Q: The target is a LUD domain-containing protein from Flavobacteriia, and the binder is an 87-residue minibinder.

Target: MWKKIKQILGAPPDSSGKEDEDLEFVTFTKKDPIDVQFTKNFISGGGMFFYSENEQTVLQHLNDIMINENAEEVVCFDKELESLLNRLNIKHSKRYNQNSDFAFIKCEYLVAYDGSIMLSSHKTNGRKQEEMPGNIIVYATPKQFVANVSEALTKLKYAKKDDIPTNISSIRGKNMHDLQVSSNHKNIYLILAEEIK

Starting design: MSEKKIAERIREIFEILKKLFKKVAESKDPEEIMRLLLKIFSYLTQLSNLIKFLTDEKFKDFKKEFEKELEKFAEIFEEMLDDALEQ

Backbone model:
Amino acid sequence: MWKKIKQILGAPPDSSGKEDEDLEFVTFTKKDPIDVQFTKNFISGGGMFFYSENEQTVLQHLNDIMINENAEEVVCFDKELESLLNRLNIKHSKRYNQNSDFAFIKCEYLVAYDGSIMLSSHKTNGRKQEEMPGNIIVYATPKQFVANVSEALTKLKYAKKDDIPTNISSIRGKNMHDLQVSSNHKNIYLILAEEIK
Amino acid sequence: MSEKKIAERIREIFEILKKLFKKVAESKDPEEIMRLLLKIFSYLTQLSNLIKFLTDEKFKDFKKEFEKELEKFAEIFEEMLDDALEQ
Repeated sequence: MWKKIKQILGAPPDSSGKEDEDLEFVTFTKKDPIDVQFTKNFISGGGMFFYSENEQTVLQHLNDIMINENAEEVVCFDKELESLLNRLNIKHSKRYNQNSDFAFIKCEYLVAYDGSIMLSSHKTNGRKQEEMPGNIIVYATPKQFVANVSEALTKLKYAKKDDIPTNISSIRGKNMHDLQVSSNHKNIYLILAEEIK
Repeated sequence: MSEKKIAERIREIFEILKKLFKKVAESKDPEEIMRLLLKIFSYLTQLSNLIKFLTDEKFKDFKKEFEKELEKFAEIFEEMLDDALEQ
């Protein structure tokens, strides 16, 4: 739930017998809407969540991420996202290089059950998870929430029946309590943006 | 951004969060409550991120004081979240 925020701030978890809760789980309540369920699980899993009601707030969050992380250059394949980078005068390229520790991408779905973000070759320009930078800024909208992986895959197959992506994967945040050796655990900065009118 | 400006931003966000908590408690519109909850999640993330960049020893007491306040808000927010979503 809020364990990640408390851990980042250096507060200990509640002592005496509470550490069993860190192993889980995932007992979410069924009354949570999927957007709340995703957000709780994403943050609890170590993801960084930013909500934007308009484009100016998207630009503010993107700029803050770059400044606070001392990031200089971003890998980006999407023309709409490149437009945002250009408006902030952020250096970017379509090629992964050793000087680019950040990617700025869209995703397929935001999976509420486990707080993961589904990617495909359409969003990564054909790169696999292990080829992606360790720091990923994701641009998404509320229409991309799904309850679980099965729903996400079903929707993806029907939405893309003429051009089914070949490399479908998930990324998850890094949790300080997890021993991280997996390439699918990333530093994720999710910018959830309401559609601009 | 200097660490002094980071600390000022942290105080600003804390005041914004107080106002958002009040609006959630007063709202009876489920769509408004949802947007407010997402804003609160976003500001809590921003606070967590900003705090990790306060490394200078002169901010040690500020950081300790702020961590206590944030813990109180996190507990209140969990209760508000459960109450707001039951409606």

How does this design sit?

A: Mainly on its second helix. Binder Leu38, Phe41, Ser42, Thr45 and Gln46 lie along the target strand from Met48 to Tyr51. Phe41 also meets the target helix from Val36 to Ile43, and binder Lys39 pairs with target Glu53. All structures and outcomes here are computed, not measured.

Q: Each round builds on the working design, the best so far. Would Lys39Leu, Phe53Ser and Glu86Thr improve the starting binder?

A: Probably not; it looks far worse, with no reliable pose. Leucine cannot keep Lys39's salt bridge to target Glu53. That is the likeliest cause, since the other two positions only graze the target.

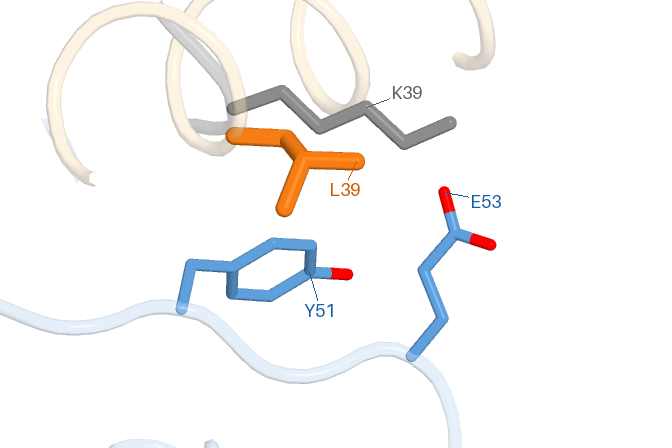
Lys39Leu beside target Tyr51 and Glu53, with the old side chain gray, the new orange and the target's residues blue. The close-ups each come from a single predicted structure, whose polar contacts are dashed; only those that persist from model to model count as bonds in the text.

Q: With Met34Lys, Tyr43Gly and Phe53Lys, is the binder stronger or weaker?

A: Stronger, by prediction, so all three carry forward. Where Phe53 only brushed the target, Lys53 forms a salt bridge with its Glu69 and hydrogen-bonds to its Asn68 backbone. Lys34 keeps target Asp35 but loses Pro33 and Val36, and position 43 makes no lasting contact. The pose shifts, pairing binder Arg35 with target Glu53. The new charge pairs may help, but no swap is isolated.

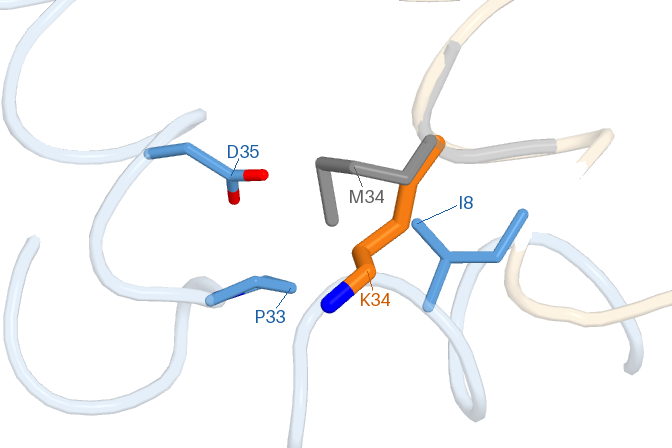
Met34Lys with target Ile8, Pro33 and Asp35, the old binder overlaid on the new pose.

Q: Does Leu38Ser bind more tightly than the working design?

A: No, far less tightly in the prediction, with no dependable placement. Leu38 rests against target Phe49 and Tyr51, and small, polar serine presumably leaves those rings uncovered.

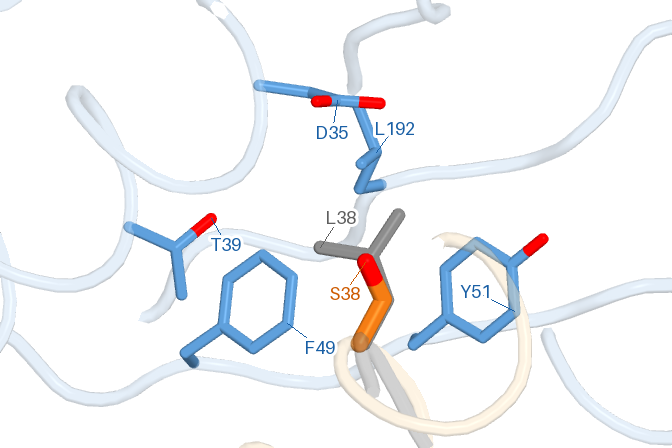
Leu38Ser on the earlier pose, with target Asp35, Thr39, Phe49, Tyr51 and Leu192.

Q: Would Ser27Gln, Lys39Glu and Met80Trp make the binder better?

A: Probably not; it looks much worse. Glu39 still touches target Tyr51, but puts a negative charge beside Glu53, suggesting repulsion in place of the salt bridge. Trp80 also loses methionine's contacts with target Met1, Trp2 and Ile5, so the blame may be shared.

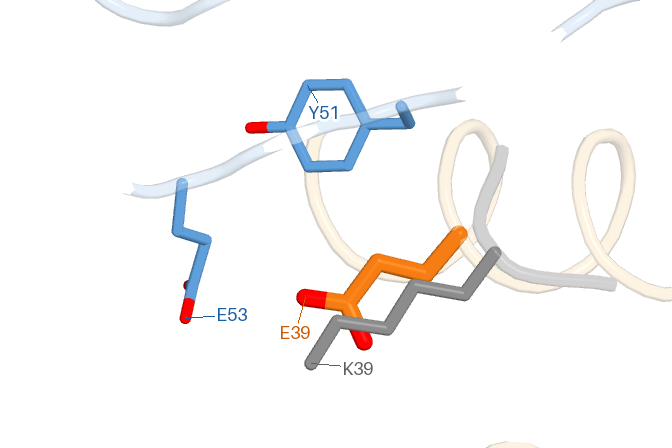
Lys39Glu beside target Tyr51 and Glu53.

Q: Do Ala25Met, Ile33Tyr and Arg35Asp give a stronger or weaker binder?

A: One predicted to be much weaker, with no convincing pose. Of the old residues, only Arg35 steadily contacts the target, at Glu53. Aspartate could repel that glutamate, though the two bulkier side chains might also disturb the binder.

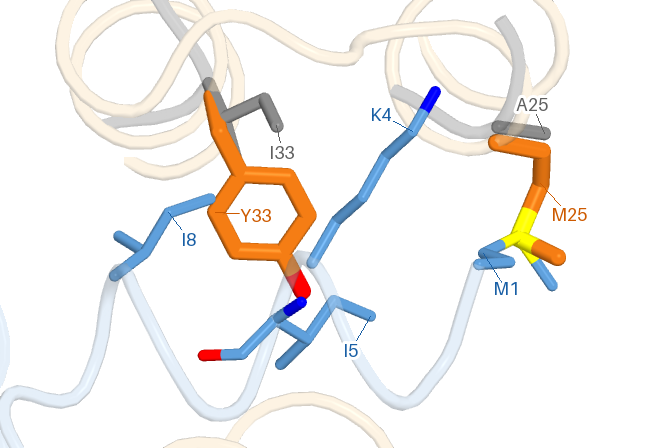
Ala25Met and Ile33Tyr on the earlier pose, with target Met1, Lys4, Ile5 and Ile8.

Q: Is binding tighter with Ser27Thr, Lys39Phe and Gln46Arg?

A: No, computed binding is far looser, and the placement is uncertain. Phenylalanine has no charge to offer target Glu53, and arginine replaces a glutamine that lay against target Phe50. Either could matter.

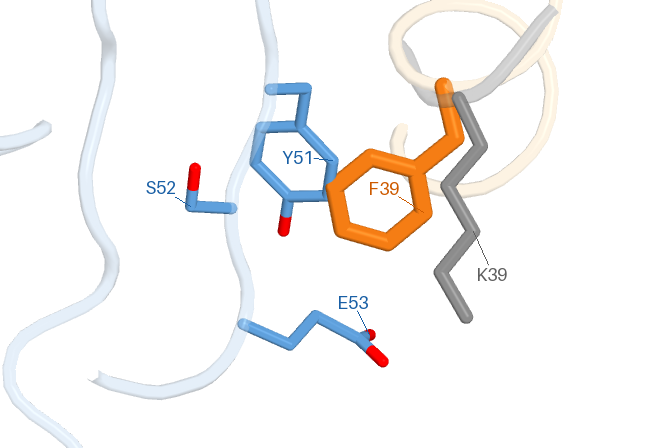
Lys39Phe on the earlier pose, with target Tyr51, Ser52 and Glu53.

Q: Would Leu38Ala, Phe41Met and Gln46Asp help?

A: Probably not; the result looks far worse and finds no clear pose. Binder Leu38 and Phe41 both cover target Phe49, while Gln46 meets its Phe50. Trimming that cover and adding a charge plausibly suits this aromatic patch poorly.

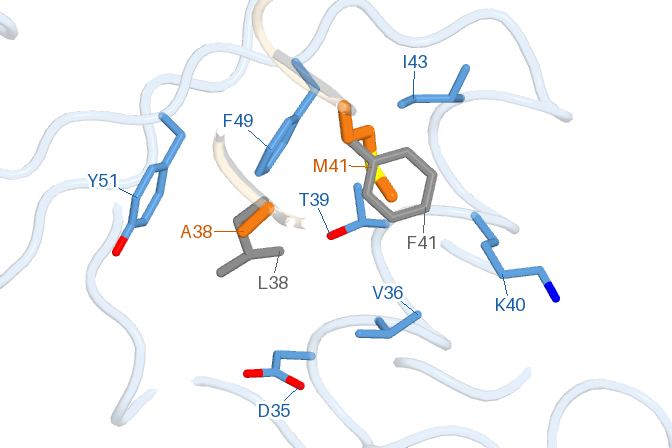
Phe41Met and Leu38Ala on the earlier pose, with target residues including Val36, Ile43, Phe49 and Tyr51.

Q: Would you call Thr45Ser stronger or weaker?

A: Stronger, as modelled, and it joins the working design. Threonine touched target Met48 and Phe49. Serine touches Ile43 and Phe49, and regains a hydrogen bond to the Phe49 backbone that the starting design had. Binder Ser42 now bonds to that backbone too, although Lys53 loses its bond to target Asn68. Dropping a methyl group may let the helix settle against the strand.

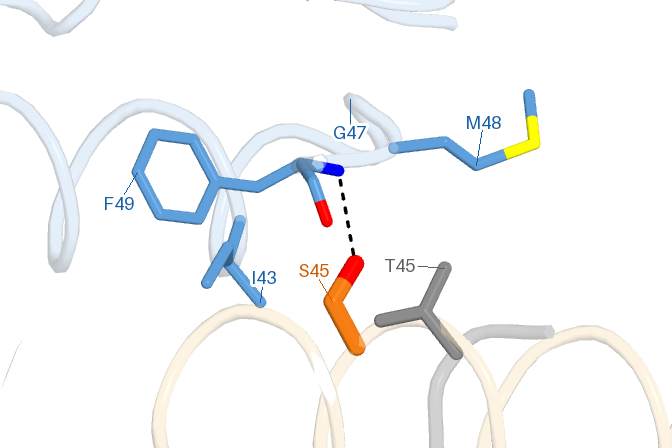
Thr45Ser with target Ile43, Gly47, Met48 and Phe49.

Q: Do Phe21Leu, Arg35Asn and Ser45Met tighten binding?

A: No, they are expected to loosen it greatly. Asn35 gives up the salt bridge to target Glu53. Met45 touches target Ile43 and Met48 but loses the Phe49 backbone bond. The pose shifts, parting binder Lys53 from target Glu69. Lost charge and added bulk are both suspects.

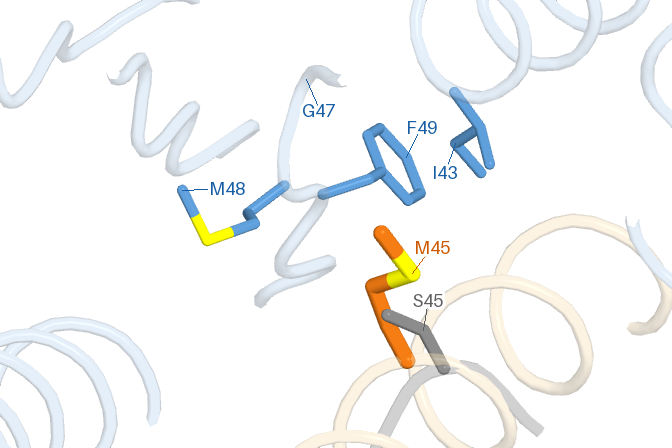
Ser45Met with target Ile43, Gly47, Met48 and Phe49, the old binder overlaid on the new pose.

Q: Would Lys39Tyr, Glu78Arg and Glu79Lys be an improvement?

A: Probably not; they look far worse, leaving no trustworthy pose. They remove the binder's half of two salt bridges, Lys39 to target Glu53 and Glu78 to target Lys40. Arg78 might even repel its former partner.

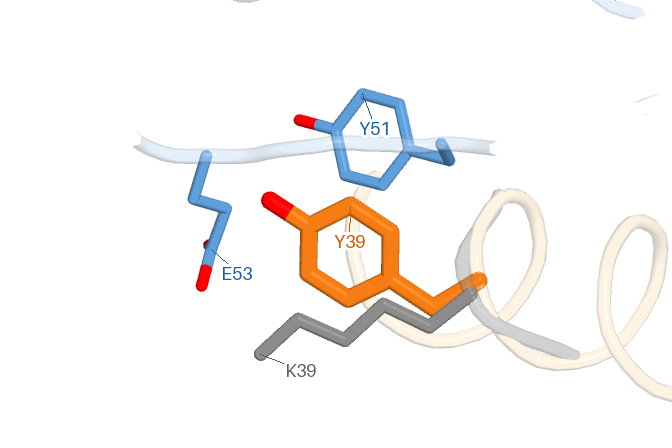
Lys39Tyr on the earlier pose, with target Tyr51 and Glu53.

Q: Is Ser27Arg stronger or weaker?

A: Neither; predicted binding is comparable, so serine stays. Neither residue holds the target from this loop. The pose shifts and binder Arg35 loses target Glu53, which suggests that this bridge is dispensable.

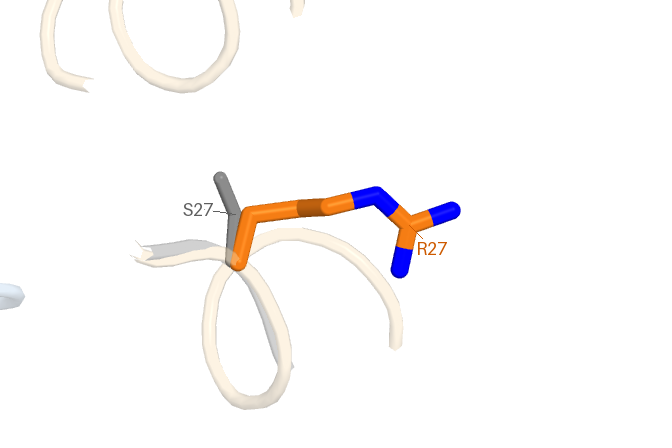
Ser27Arg, the old binder overlaid on the new pose, with no target residue near enough to draw.

Q: Does the Asn49Trp variant bind more tightly?

A: Yes, according to the prediction, and it becomes the working design. Asparagine touched only target Met48. Tryptophan also reaches Phe50, Ile65, Asn68, Glu69 and Tyr189, and hydrogen-bonds to Glu69. Its broad ring appears to fill the space between the target's strands and helix, with a ring NH suited to the polar rim. Binder Leu50 also gains contact with target Asn68.

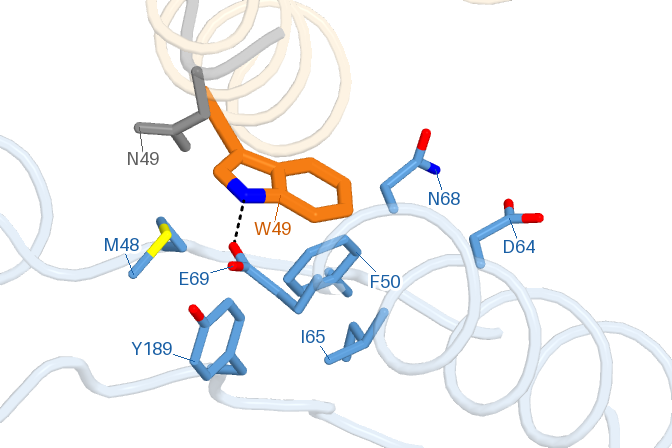
Asn49Trp with target Met48, Phe50, Asp64, Ile65, Asn68, Glu69 and Tyr189.

Q: Would Ser45Ala, Glu79Tyr and Asp83Tyr make it better?

A: Probably not; it looks unchanged, and the swaps are dropped. Neither tyrosine engages the target. Ala45 still touches target Ile43 and Phe49 without the backbone bond, so small size may matter more here than the hydroxyl.

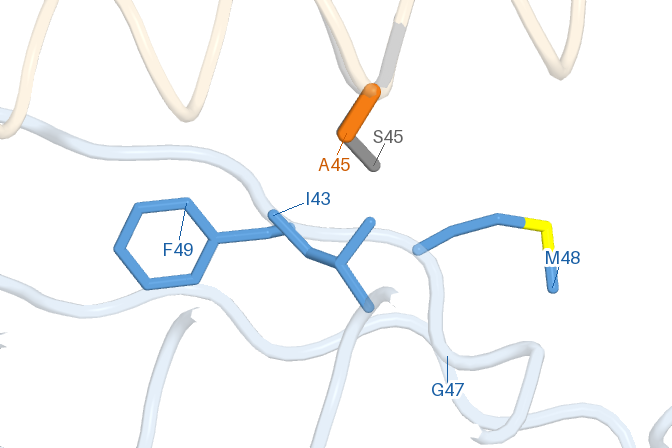
Ser45Ala with target Ile43, Gly47, Met48 and Phe49.

Q: With Met1Val, Lys18His and Ser45Trp, is it stronger or weaker?

A: Much weaker, as computed. Trp45 touches only target Met48, losing Ile43 and Phe49, and Val1 keeps target Ile67 but loses Asn68. In the shifted pose, binder Phe41 leaves target Val36 and binder Trp49 leaves target Met48. As with methionine, crowding at position 45 is plausible, though neither round isolates it.

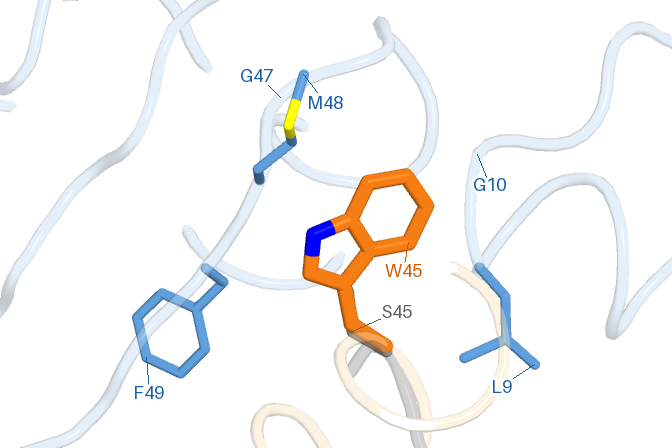
Ser45Trp with target Leu9, Gly10, Gly47, Met48 and Phe49, the old binder overlaid on the new pose.

Q: Does Phe41Leu bind more tightly?

A: No, about as tightly in the prediction, so phenylalanine stays. Leucine keeps target Thr39, Ile43 and Phe49, trading Val36 and Lys40 for Trp2, while the binder's third helix gains contacts with target Trp2 and Lys6. A hydrophobic side chain seems sufficient without a ring.

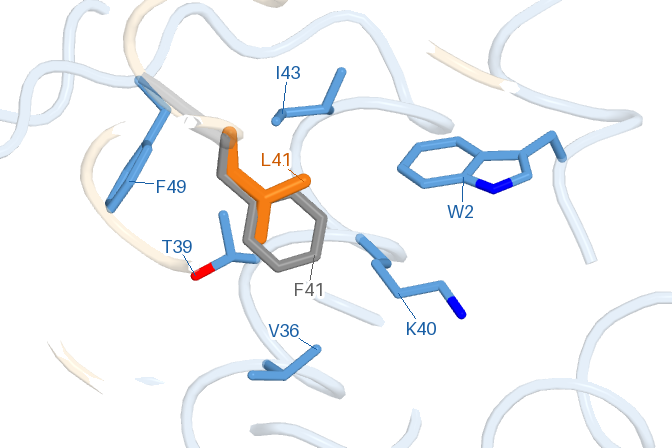
Phe41Leu with target Trp2, Val36, Thr39, Lys40, Ile43 and Phe49, the old binder overlaid on the new pose.

Q: Would Phe41Lys improve the binder?

A: Probably not; it looks far worse. The binder adopts a different pose, with Lys41 leaving the patch around target Ile43 and Phe49 to pair with Asp64. Burying a charge at the original site is presumably too costly.

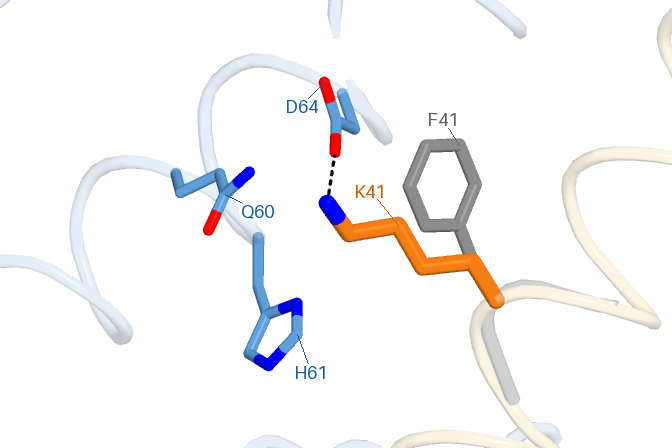
Phe41Lys with target Gln60, His61 and Asp64, the old binder overlaid on the new pose.

Q: Which design is best overall?

A: The one carrying Met34Lys, Tyr43Gly, Thr45Ser, Asn49Trp and Phe53Lys. It is predicted to be far better than the start, with a confidently modelled interface.

Final design: MSEKKIAERIREIFEILKKLFKKVAESKDPEEIKRLLLKIFSGLSQLSWLIKKLTDEKFKDFKKEFEKELEKFAEIFEEMLDDALEQ

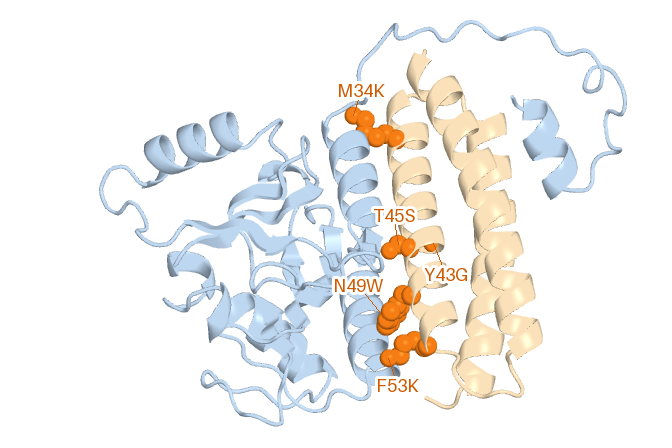
The final complex, target pale blue and binder pale orange, with side chains that differ from the start as orange spheres.

Q: What does this target want from a binder?

A: The predictions favor a helix lying close along the target's Met48 to Tyr51 strand. On the binder, that means leucine at 38 and a hydrophobe such as phenylalanine or leucine at 41, both covering target Phe49. Binder Ser42 bonds to the strand's backbone, position 45 stays small, as serine or alanine, and tryptophan at 49 reaches across to target Ile65 and Glu69.

Around that core, they favor positive charges facing the target's glutamates: binder Lys39 at Glu53, and perhaps Lys53 at Glu69. Every replacement of Lys39 fares badly, though always alongside other swaps. They argue against a small polar residue at binder position 38, a charge at 41 and, less certainly, bulk at 45 or acidic residues facing target Glu53.